# Nanobody mutations against a HEPN domain-containing protein

Target, a HEPN domain-containing protein: MNDDYVKKWIMKAINDINISKHELVQPESEMVTDAICFHCQQSVEKFLKAYLVLKNIDIGKTHNLEFLLELCKKQDLDFGKIDVGNLSFYAVAVRYPDEFYMPSVQEAKECFKIASAVRDFVLRKLELDRDI

Starting nanobody (both chains are numbered sequentially): QVQLVETGGGLVQPGGSLRLSCTASGFTVKSFIMTWYRQAPGKQRELVAVILSGDDRTNYTDSVRGRFTISRDNTKNMVYLQMNSLKPEDTAVYYCNVHLDESWGQGTQVTVSS

Predicted complex (target, then binder):
């Protein structure tokens, strides 16, 4: 039951990073860089939440990656290896179209590297902790 | 518990200056992307300024660029908004926030009028 709920978070997180991956193959002149960064941020948020749900930690209603990461670090110091950088800043444009920053292609690629690193890290942690 | 308290608003003439302060508790401002927003009556809340975590990189909405400066003091756990060359269209309630967080303070009113 709790394991099924964690799997739903993971599925949603994977869907988000896959959307970004698919957009990254577009020509640079057509690439929607803010959408790439937004879905990378959403993916990281959901991966961290999935880990916290597995650990029965109350995640509240926050979307802030740094707060979520601090909660993860309290459970496992190995999360100190994760650097979310300024991923959340690059994702802000989707929320406020009139007054936004448009990420460069290079910044969108960096967002994807961060999200991919978090994906791989969290999936490995979930496998290890499920054996106990 | 995350708390944000905005101060420093007031009534000022066009062309004047104000410095807004945001006192943060429950987290360290150094580690977070911090923002200022404003909301005029009947309007949507709009982003004004952002300061990135881990460095001094900042960005501003076009209407305030060159007039407003966001900064932080990590030793006091505070964020500031220096507002110069104020215009009547800057009249709003100003809020500081942790980026993408749902916790909002009461805000501080800035009124620019003769």
């Amino acid at each position: 039951m709790n394991d099924d709920y964690v799997k739903k978070w993971i599925m949603k997180a994977i869907n988000d990073i896959n959307i970004s991956k698919h957009e990254l193959v577009q020509p640079e002149s057509e690439m929607v860089t803010d959408a790439i960064c937004f879905h990378c941020q959403q993916s990281v948020e959901k991966f961290l939440k999935a880990y916290l749900v597995l650990k029965n930690i109350d995640i509240g209603k926050t979307h802030n990656l740094e707060f979520l990461l601090e909660l993860c670090k309290k459970q496992d110091l190995d999360f100190g290896k994760i650097d979310v950088g300024n991923l959340s800043f690059y994702a802000v444009a989707v929320r406020y179209p009139d007054e936004f920053y448009m990420p460069s292609v290079q910044e969108a690629k960096e967002c994807f590297k961060i999200a991919s690193a978090v994906r791989d890290f969290v999936l490995r942690k979930l496998e290890l902790d499920r054996d106990i | 518990q995350v708390q944000l308290v905005e101060t420093g608003g007031g009534l000022v003439q066009p062309g004047g200056s104000l410095r807004l302060s945001c006192t943060a508790s429950g987290f360290t401002v150094k580690s977070f992307i911090m923002t200022w927003y404003r909301q005029a009556p009947g309007k949507q809340r709009e982003l004004v300024a952002v300061i990135l975590s881990g460095d001094d990189r900042t960005n501003y909405t076009d209407s305030v660029r060159g007039r407003f400066t966001i900064s932080r003091d990590n030793t006091k756990n505070m964020v500031y908004l220096q507002m110069n060359s104020l215009k009547p269209e800057d009249t709003a309630v100003y809020y500081c926030n942790v980026h993408l967080d749902e916790s909002w303070g009461q805000g501080t009113q800035v009124t620019v009028s003769s």

All structures and binding outcomes here are computed predictions, with no experimental measurement behind them.

## Trial 1

L52T+D55Y+L100F+E102P is expected to reduce affinity relative to the starting design, which remains the current lead. In the lead, CDR2 residue L52 rests against target N86 and F89, with D55 just grazing N86. In CDR3, L100 meets target H63 and R95, and E102 also meets H63. The variant cannot be placed reliably, so its contacts are unknown, although threonine offers less nonpolar surface than leucine.

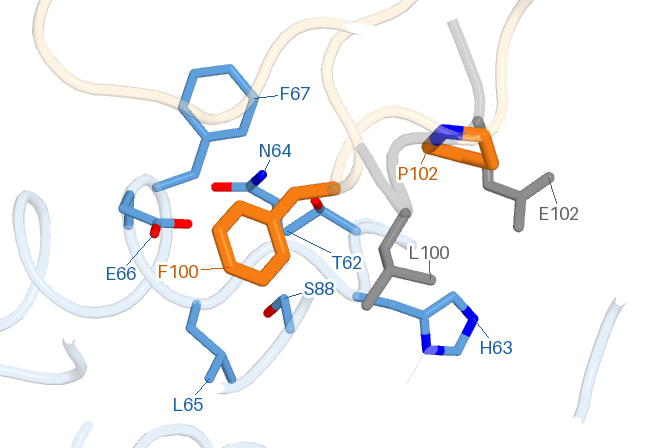
L100F+E102P overlaid on the lead's pose near target H63 and N64, with old side chains gray, new ones orange and target residues blue. Each close-up shows one of several predicted models, with close polar atoms joined by dashes; only those that persist from model to model count as bonds in the text.

## Trial 2

I33Y+L52W+N59Y+E102D is less likely to bind, by the model. Binder I33 (CDR1), L52 and N59 (CDR2) all lie against target F89, and each becomes a large aromatic residue, while E102D shortens a CDR3 side chain. Crowding around F89 is plausible, but no dependable structure emerges to show it.

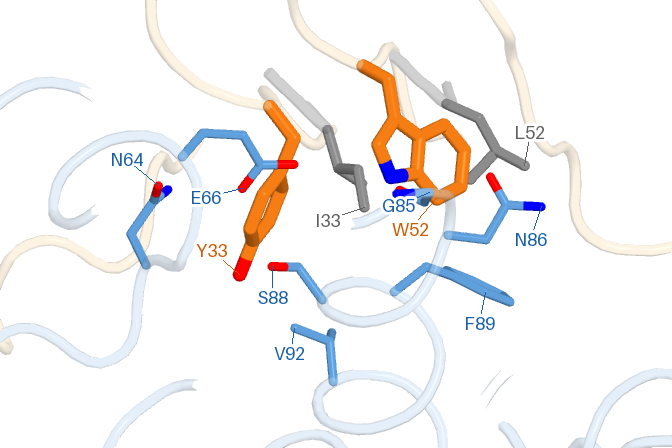
I33Y+L52W with target N86 and F89.

## Trial 3

With F27L+L52Q+L100F+D101K, computed binding goes down. In the lead, binder F27 (CDR1) and D101 (CDR3) both contact target F67, and D101 hydrogen-bonds to target T62. Lysine reverses the charge and cannot accept a hydrogen bond through its side chain, while glutamine makes binder position 52 polar. The variant's orientation is uncertain, leaving these costs unconfirmed.

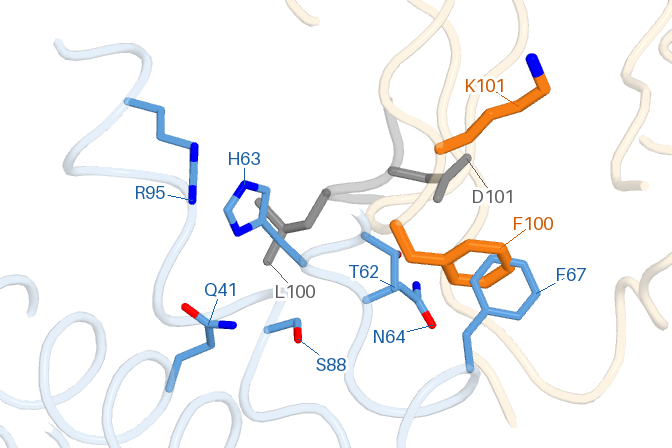
L100F+D101K superimposed on the lead's pose, with target T62, H63 and F67.

## Trial 4

F27T+V98I is expected to lower affinity. Both binder positions, in CDR1 and CDR3 respectively, lean on target F67 in the lead. One loses an aromatic ring and the other gains a carbon, so the fit around F67 may suffer from either side. No reliable complex is available to distinguish them.

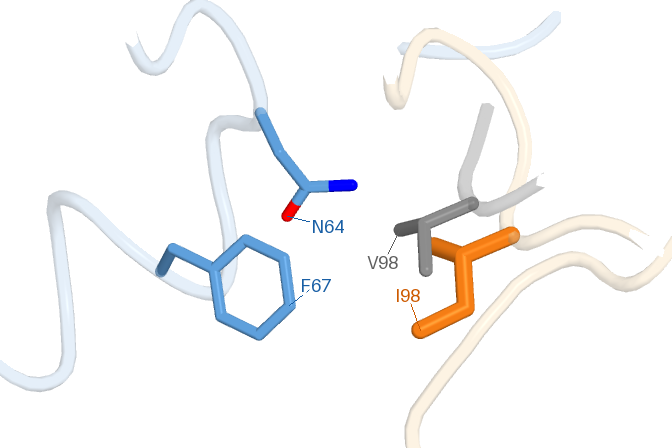
V98I beside target N64 and F67.

## Trial 5

Computed binding falls for T28D+D55T+L100G+E102D, and the variant has no well-defined position on the target. Binder T28 (CDR1) and D55 make little or no contact in the lead. The more evident loss is the L100 side chain against target H63 and R95, and glycine may also loosen CDR3, though its effect is not isolated.

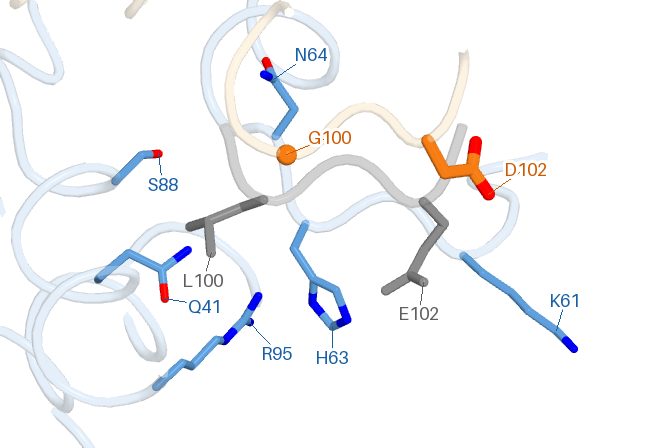
L100G+E102D with target K61, H63 and R95.

## Trial 6

By the model, N59W+L100Q is less likely to bind. Tryptophan adds bulk where binder N59 meets target F89, and glutamine puts a polar amide where leucine meets target H63 and R95. Either could disturb the fit, but the predicted complex is too uncertain to tell.

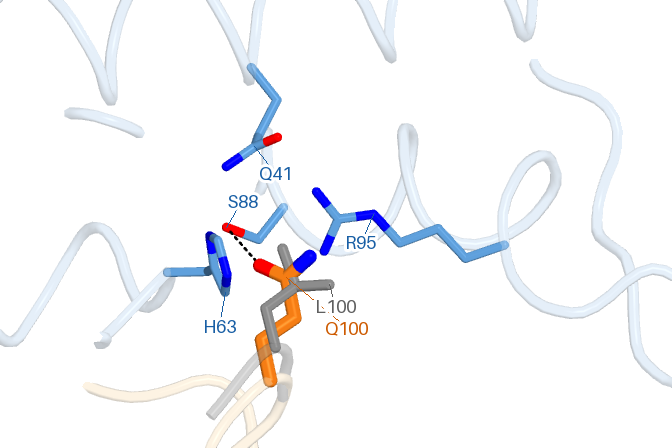
L100Q near target H63, S88 and R95.

## Trial 7

F32A+V50T+L52Y+S53G is expected to weaken binding, and no trustworthy arrangement is found. In the lead, CDR1 residue F32 covers target N64, E66 and F67. In CDR2, V50 and L52 flank target F89, and S53 hydrogen-bonds to target N86 through both backbone and side chain. The mutations strip away a ring and a bonding hydroxyl and add polarity beside F89, so several losses may combine.

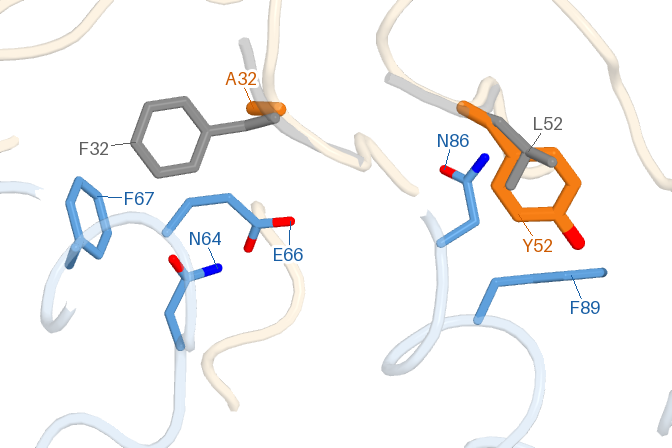
L52Y+F32A laid over the lead's pose, with target E66, F67, N86 and F89.

## Trial 8

For S53P+E102D, computed binding goes down. Proline has neither a hydroxyl nor a backbone NH, which could disrupt the hydrogen bonds from binder position 53 to target N86. Aspartate shortens the reach of binder position 102 toward target H63. With the binding geometry unresolved, neither explanation is established.

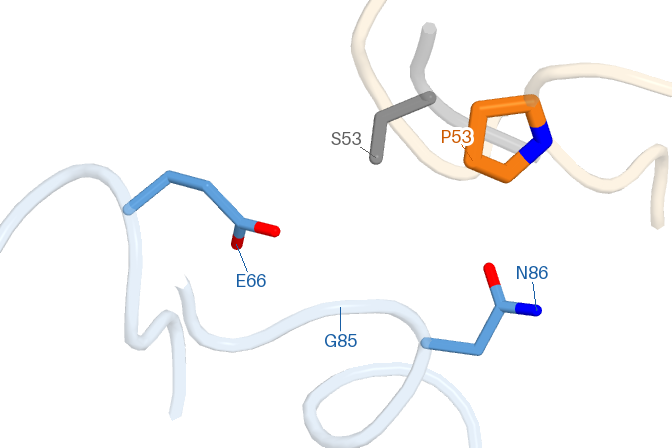
S53P next to target G85 and N86.

## Trial 9

S31K+F32M+S53T+N59V is expected to enhance affinity and becomes the current lead. In CDR1, K31 only brushes target E66, as serine did, and M32 keeps contact with target E66 and F67 while giving up N64. Binder T53 retains a hydroxyl and the hydrogen bonds to target N86.

Binder V59 now reaches target F100 and Y101 as well as F89. Wider coverage of this aromatic patch may contribute, but the gain belongs to the set of mutations as a whole.

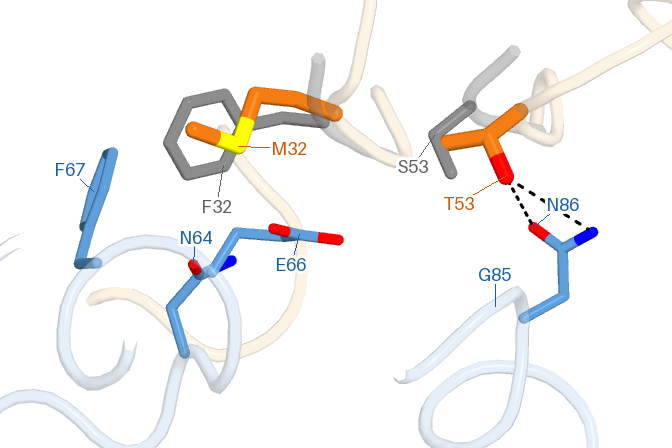
F32M+S53T with target E66, F67 and N86.

## Trial 10

F27L+H99R+L100W+D101Y is far less likely to bind than the new lead, by the model. In that lead, CDR3 residue H99 sits against target S88 and V92 and hydrogen-bonds to target N64 and the S88 backbone. Binder L100 pairs its backbone with those of target H63 and N64. Enlarging consecutive CDR3 residues may push this closely held segment away, though the variant yields no reliable structure.

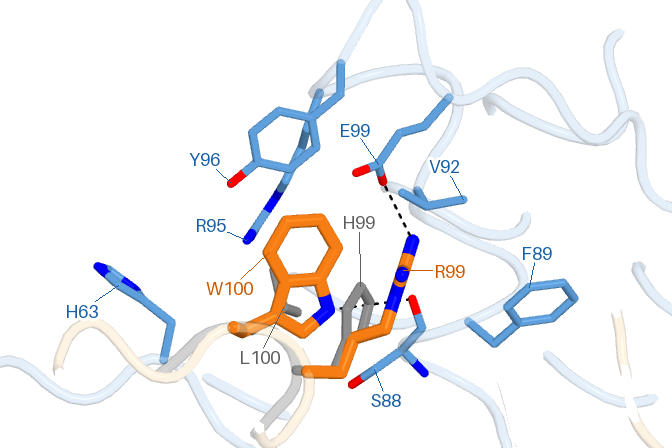
L100W+H99R among target H63, S88, V92 and R95.

## Trial 11

Computed binding drops sharply with M32F+V59N+L100G+D101N. The first two mutations restore starting residues. The others remove the binder leucine that contacts target H63, S88 and R95 and neutralize the aspartate bonded to target T62. Glycine can still make backbone hydrogen bonds but may hold them less firmly. The variant's placement is undetermined, so this remains an inference.

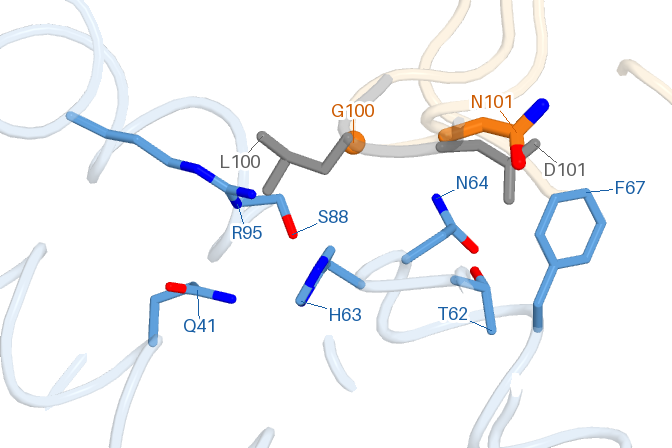
L100G+D101N with target T62, H63, S88 and R95.

## Trial 12

F27S+L52I+R57I+L100Y is expected to reduce affinity greatly, and its contacts cannot be assigned. In the lead, CDR2 residue R57 forms a salt bridge with target E107 and a hydrogen bond to target Y101. An isoleucine side chain can make neither. The binder also loses a ring beside target F67, changes its branching beside target F89 and gains bulk beside target H63.

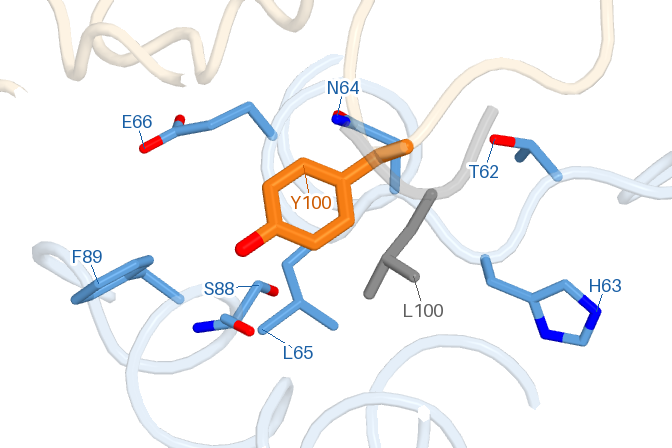
L100Y placed on the lead's pose near target H63, N64 and S88.

## Trial 13

The model rates I33M+L100M much less likely to bind and gives it no settled orientation. Binder I33 contacts target N86 and F89 in the lead, while L100 sits by target H63, S88 and R95. Both substitutions stay hydrophobic but exchange a branched side chain for a flexible, linear one. Shape therefore seems to matter at one or both sites.

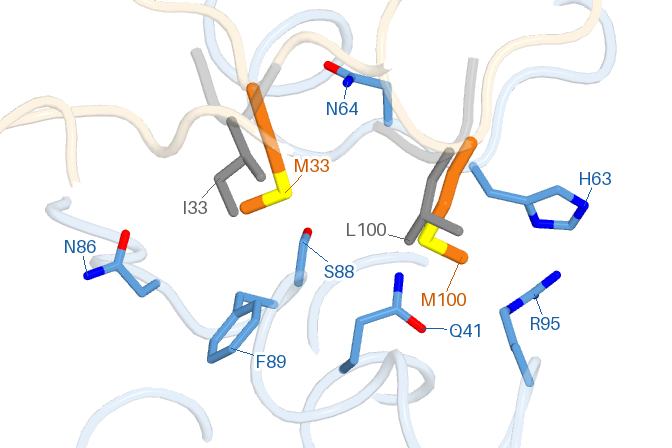
L100M+I33M with target H63, N86, F89 and R95.

## Trial 14

With F27Y+L52Y+L100I+D101Y, computed binding goes down steeply. Tyrosines replace binder residues facing target F67, F89 and T62, removing the carboxylate that bonds to T62. Isoleucine moves the branch at binder position 100 closer to the backbone that pairs with target H63 and N64. No dependable complex shows which change matters most.

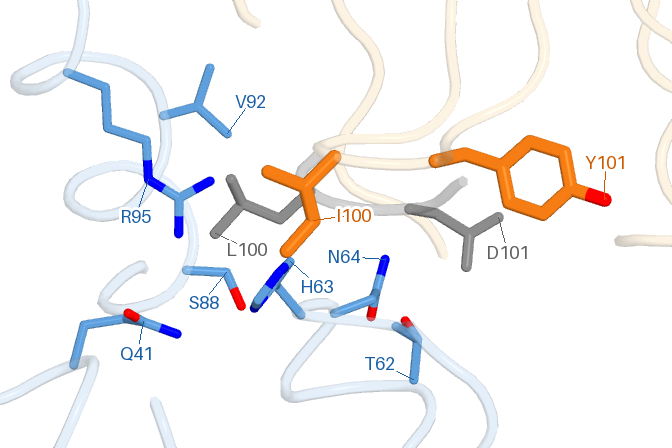
L100I+D101Y near target T62, H63 and N64.

## Trial 15

A large loss of affinity is expected for T53Q+V59W+V98N+H99W. The binder loses the hydroxyl bonded to target N86 and turns a nonpolar contact with target F67 polar. Its new tryptophans must also fit where smaller residues meet target F89 and V92. Crowding is possible, but the variant cannot be positioned with confidence.

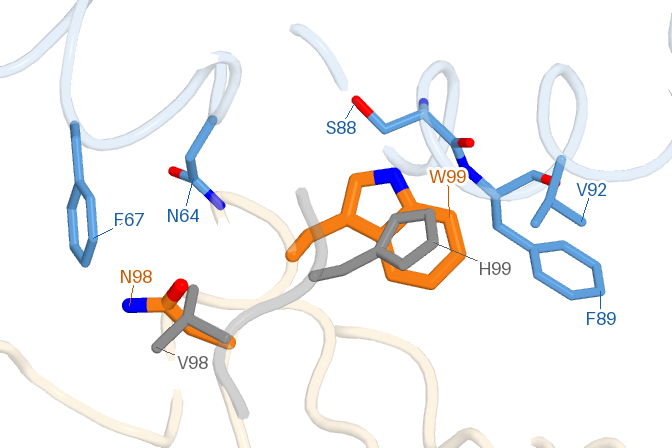
H99W+V98N overlaid on the lead's pose, with target N64, F67, S88 and V92.

## Trial 16

V59N+H99L is more likely to bind, by the model, and is carried forward as the current lead. Binder N59 touches target F89, F100 and Y101 just as valine did, so that wider contact does not require valine.

Binder L99 keeps the backbone hydrogen bond to target N64 and the contact with S88. It gives up histidine's hydrogen bond to the S88 backbone and now meets target F89 in place of V92. A compact nonpolar side chain may suit this partly aromatic site, although H99L is not tested alone.

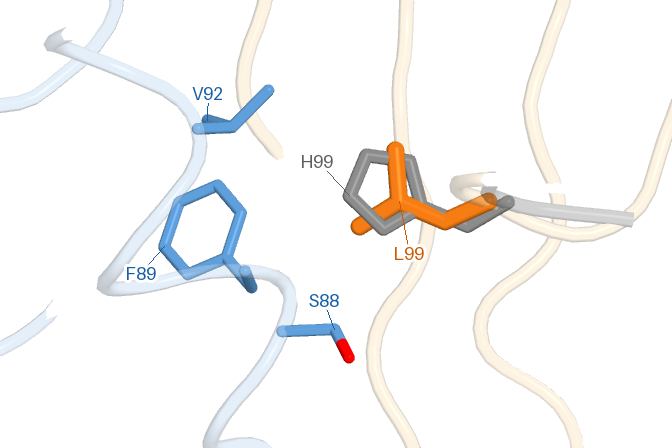
H99L with target S88, F89 and V92.

## Trial 17

Computed binding goes up with F27M+T53L+N59D+E102D, which takes over as the current lead. Binder D59 still lies against target F89 and F100 and now hydrogen-bonds to the backbone of target Y101, a role suited to a carboxylate. Framework residues T61 and R65 gain hydrogen bonds to the side chain and backbone of target E99, respectively, and binder L99 reaches target V92.

Other contacts fade. Binder M27 leaves target F67, D102 makes no persistent contact, and L53 keeps only its backbone bond to target N86. Binder V50 also parts from target F100, and binder L100 from target S88. The new bonds along the target's E99–Y101 loop may outweigh these losses, but no single mutation can be credited.

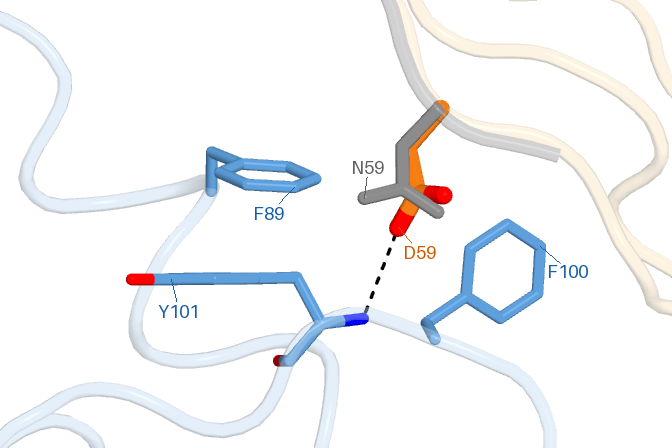
N59D beside target F89, F100 and Y101.

## Trial 18

L52K+R57N+V98I+D101N is expected to reduce affinity substantially, so the current lead stands. Binder K52 still contacts target N86 and F89, but brings a charge to a formerly nonpolar position. The shorter binder N57 loses the hydrogen bond that arginine makes to target Y90 in this lead. In CDR3, I98 keeps target F67 but loses N64, while N101 loses the bond to target T62 and only skims F67.

The bonds from binder D59, T61 and R65 to the target's E99–Y101 loop also disappear, although binder V50 regains target F100. These losses at unmutated positions suggest that the whole nanobody shifts.

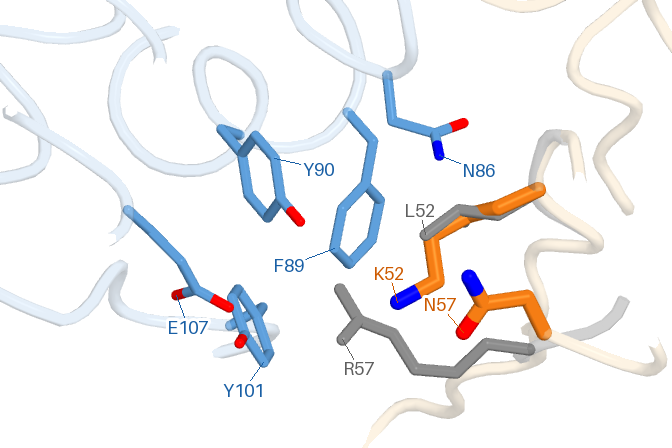
L52K+R57N with target N86, F89, Y90 and E107.

## The final design and what the target favors

The best design overall comes from trial 17 and is far more likely to bind than the start, by the model, with a confidently predicted interface. It carries F27M+S31K+F32M+S53L+N59D+H99L+E102D.

Final nanobody: QVQLVETGGGLVQPGGSLRLSCTASGMTVKKMIMTWYRQAPGKQRELVAVILLGDDRTDYTDSVRGRFTISRDNTKNMVYLQMNSLKPEDTAVYYCNVLLDDSWGQGTQVTVSS

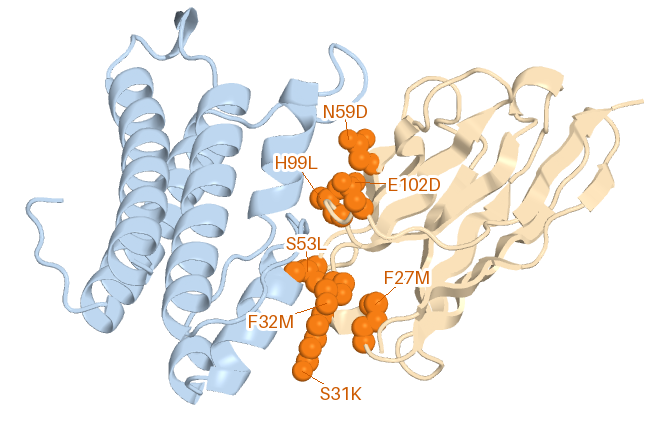
The whole final complex, with the target pale blue, the binder pale orange and side chains that differ from the start as orange spheres.

The predictions favor a CDR3 held close to target T62–N64. Binder L99 and L100 supply backbone hydrogen bonds and nonpolar side chains, and D101 supplies a carboxylate for target T62. Every variant replacing L100 or D101 has lower computed binding, though always alongside other mutations.

Moderately sized nonpolar side chains appear to suit the target's exposed aromatic residues. Binder V2, M32 and V98 surround target F67, binder V50, L52 and L99 meet target F89, and framework L47 covers target Y96 and F100. Binder I33 and L52 lie against target N86.

Polar groups are favored where they find partners: binder R57 with target Y90, D59 with the target Y101 backbone, and T61 and R65 with target E99. Binder position 53 keeps its backbone bond to target N86 with serine, threonine or leucine, so its hydroxyl seems dispensable, as do direct contacts from binder positions 27 and 102.

As far as combined mutations can show, the predictions argue against large aromatics at binder positions 33, 52, 59 and 99–101, and against glycine or proline where the backbone bonds to the target. They also disfavor replacing the side chains of binder L52, R57, V98, L100 or D101, and even close substitutes deserve caution.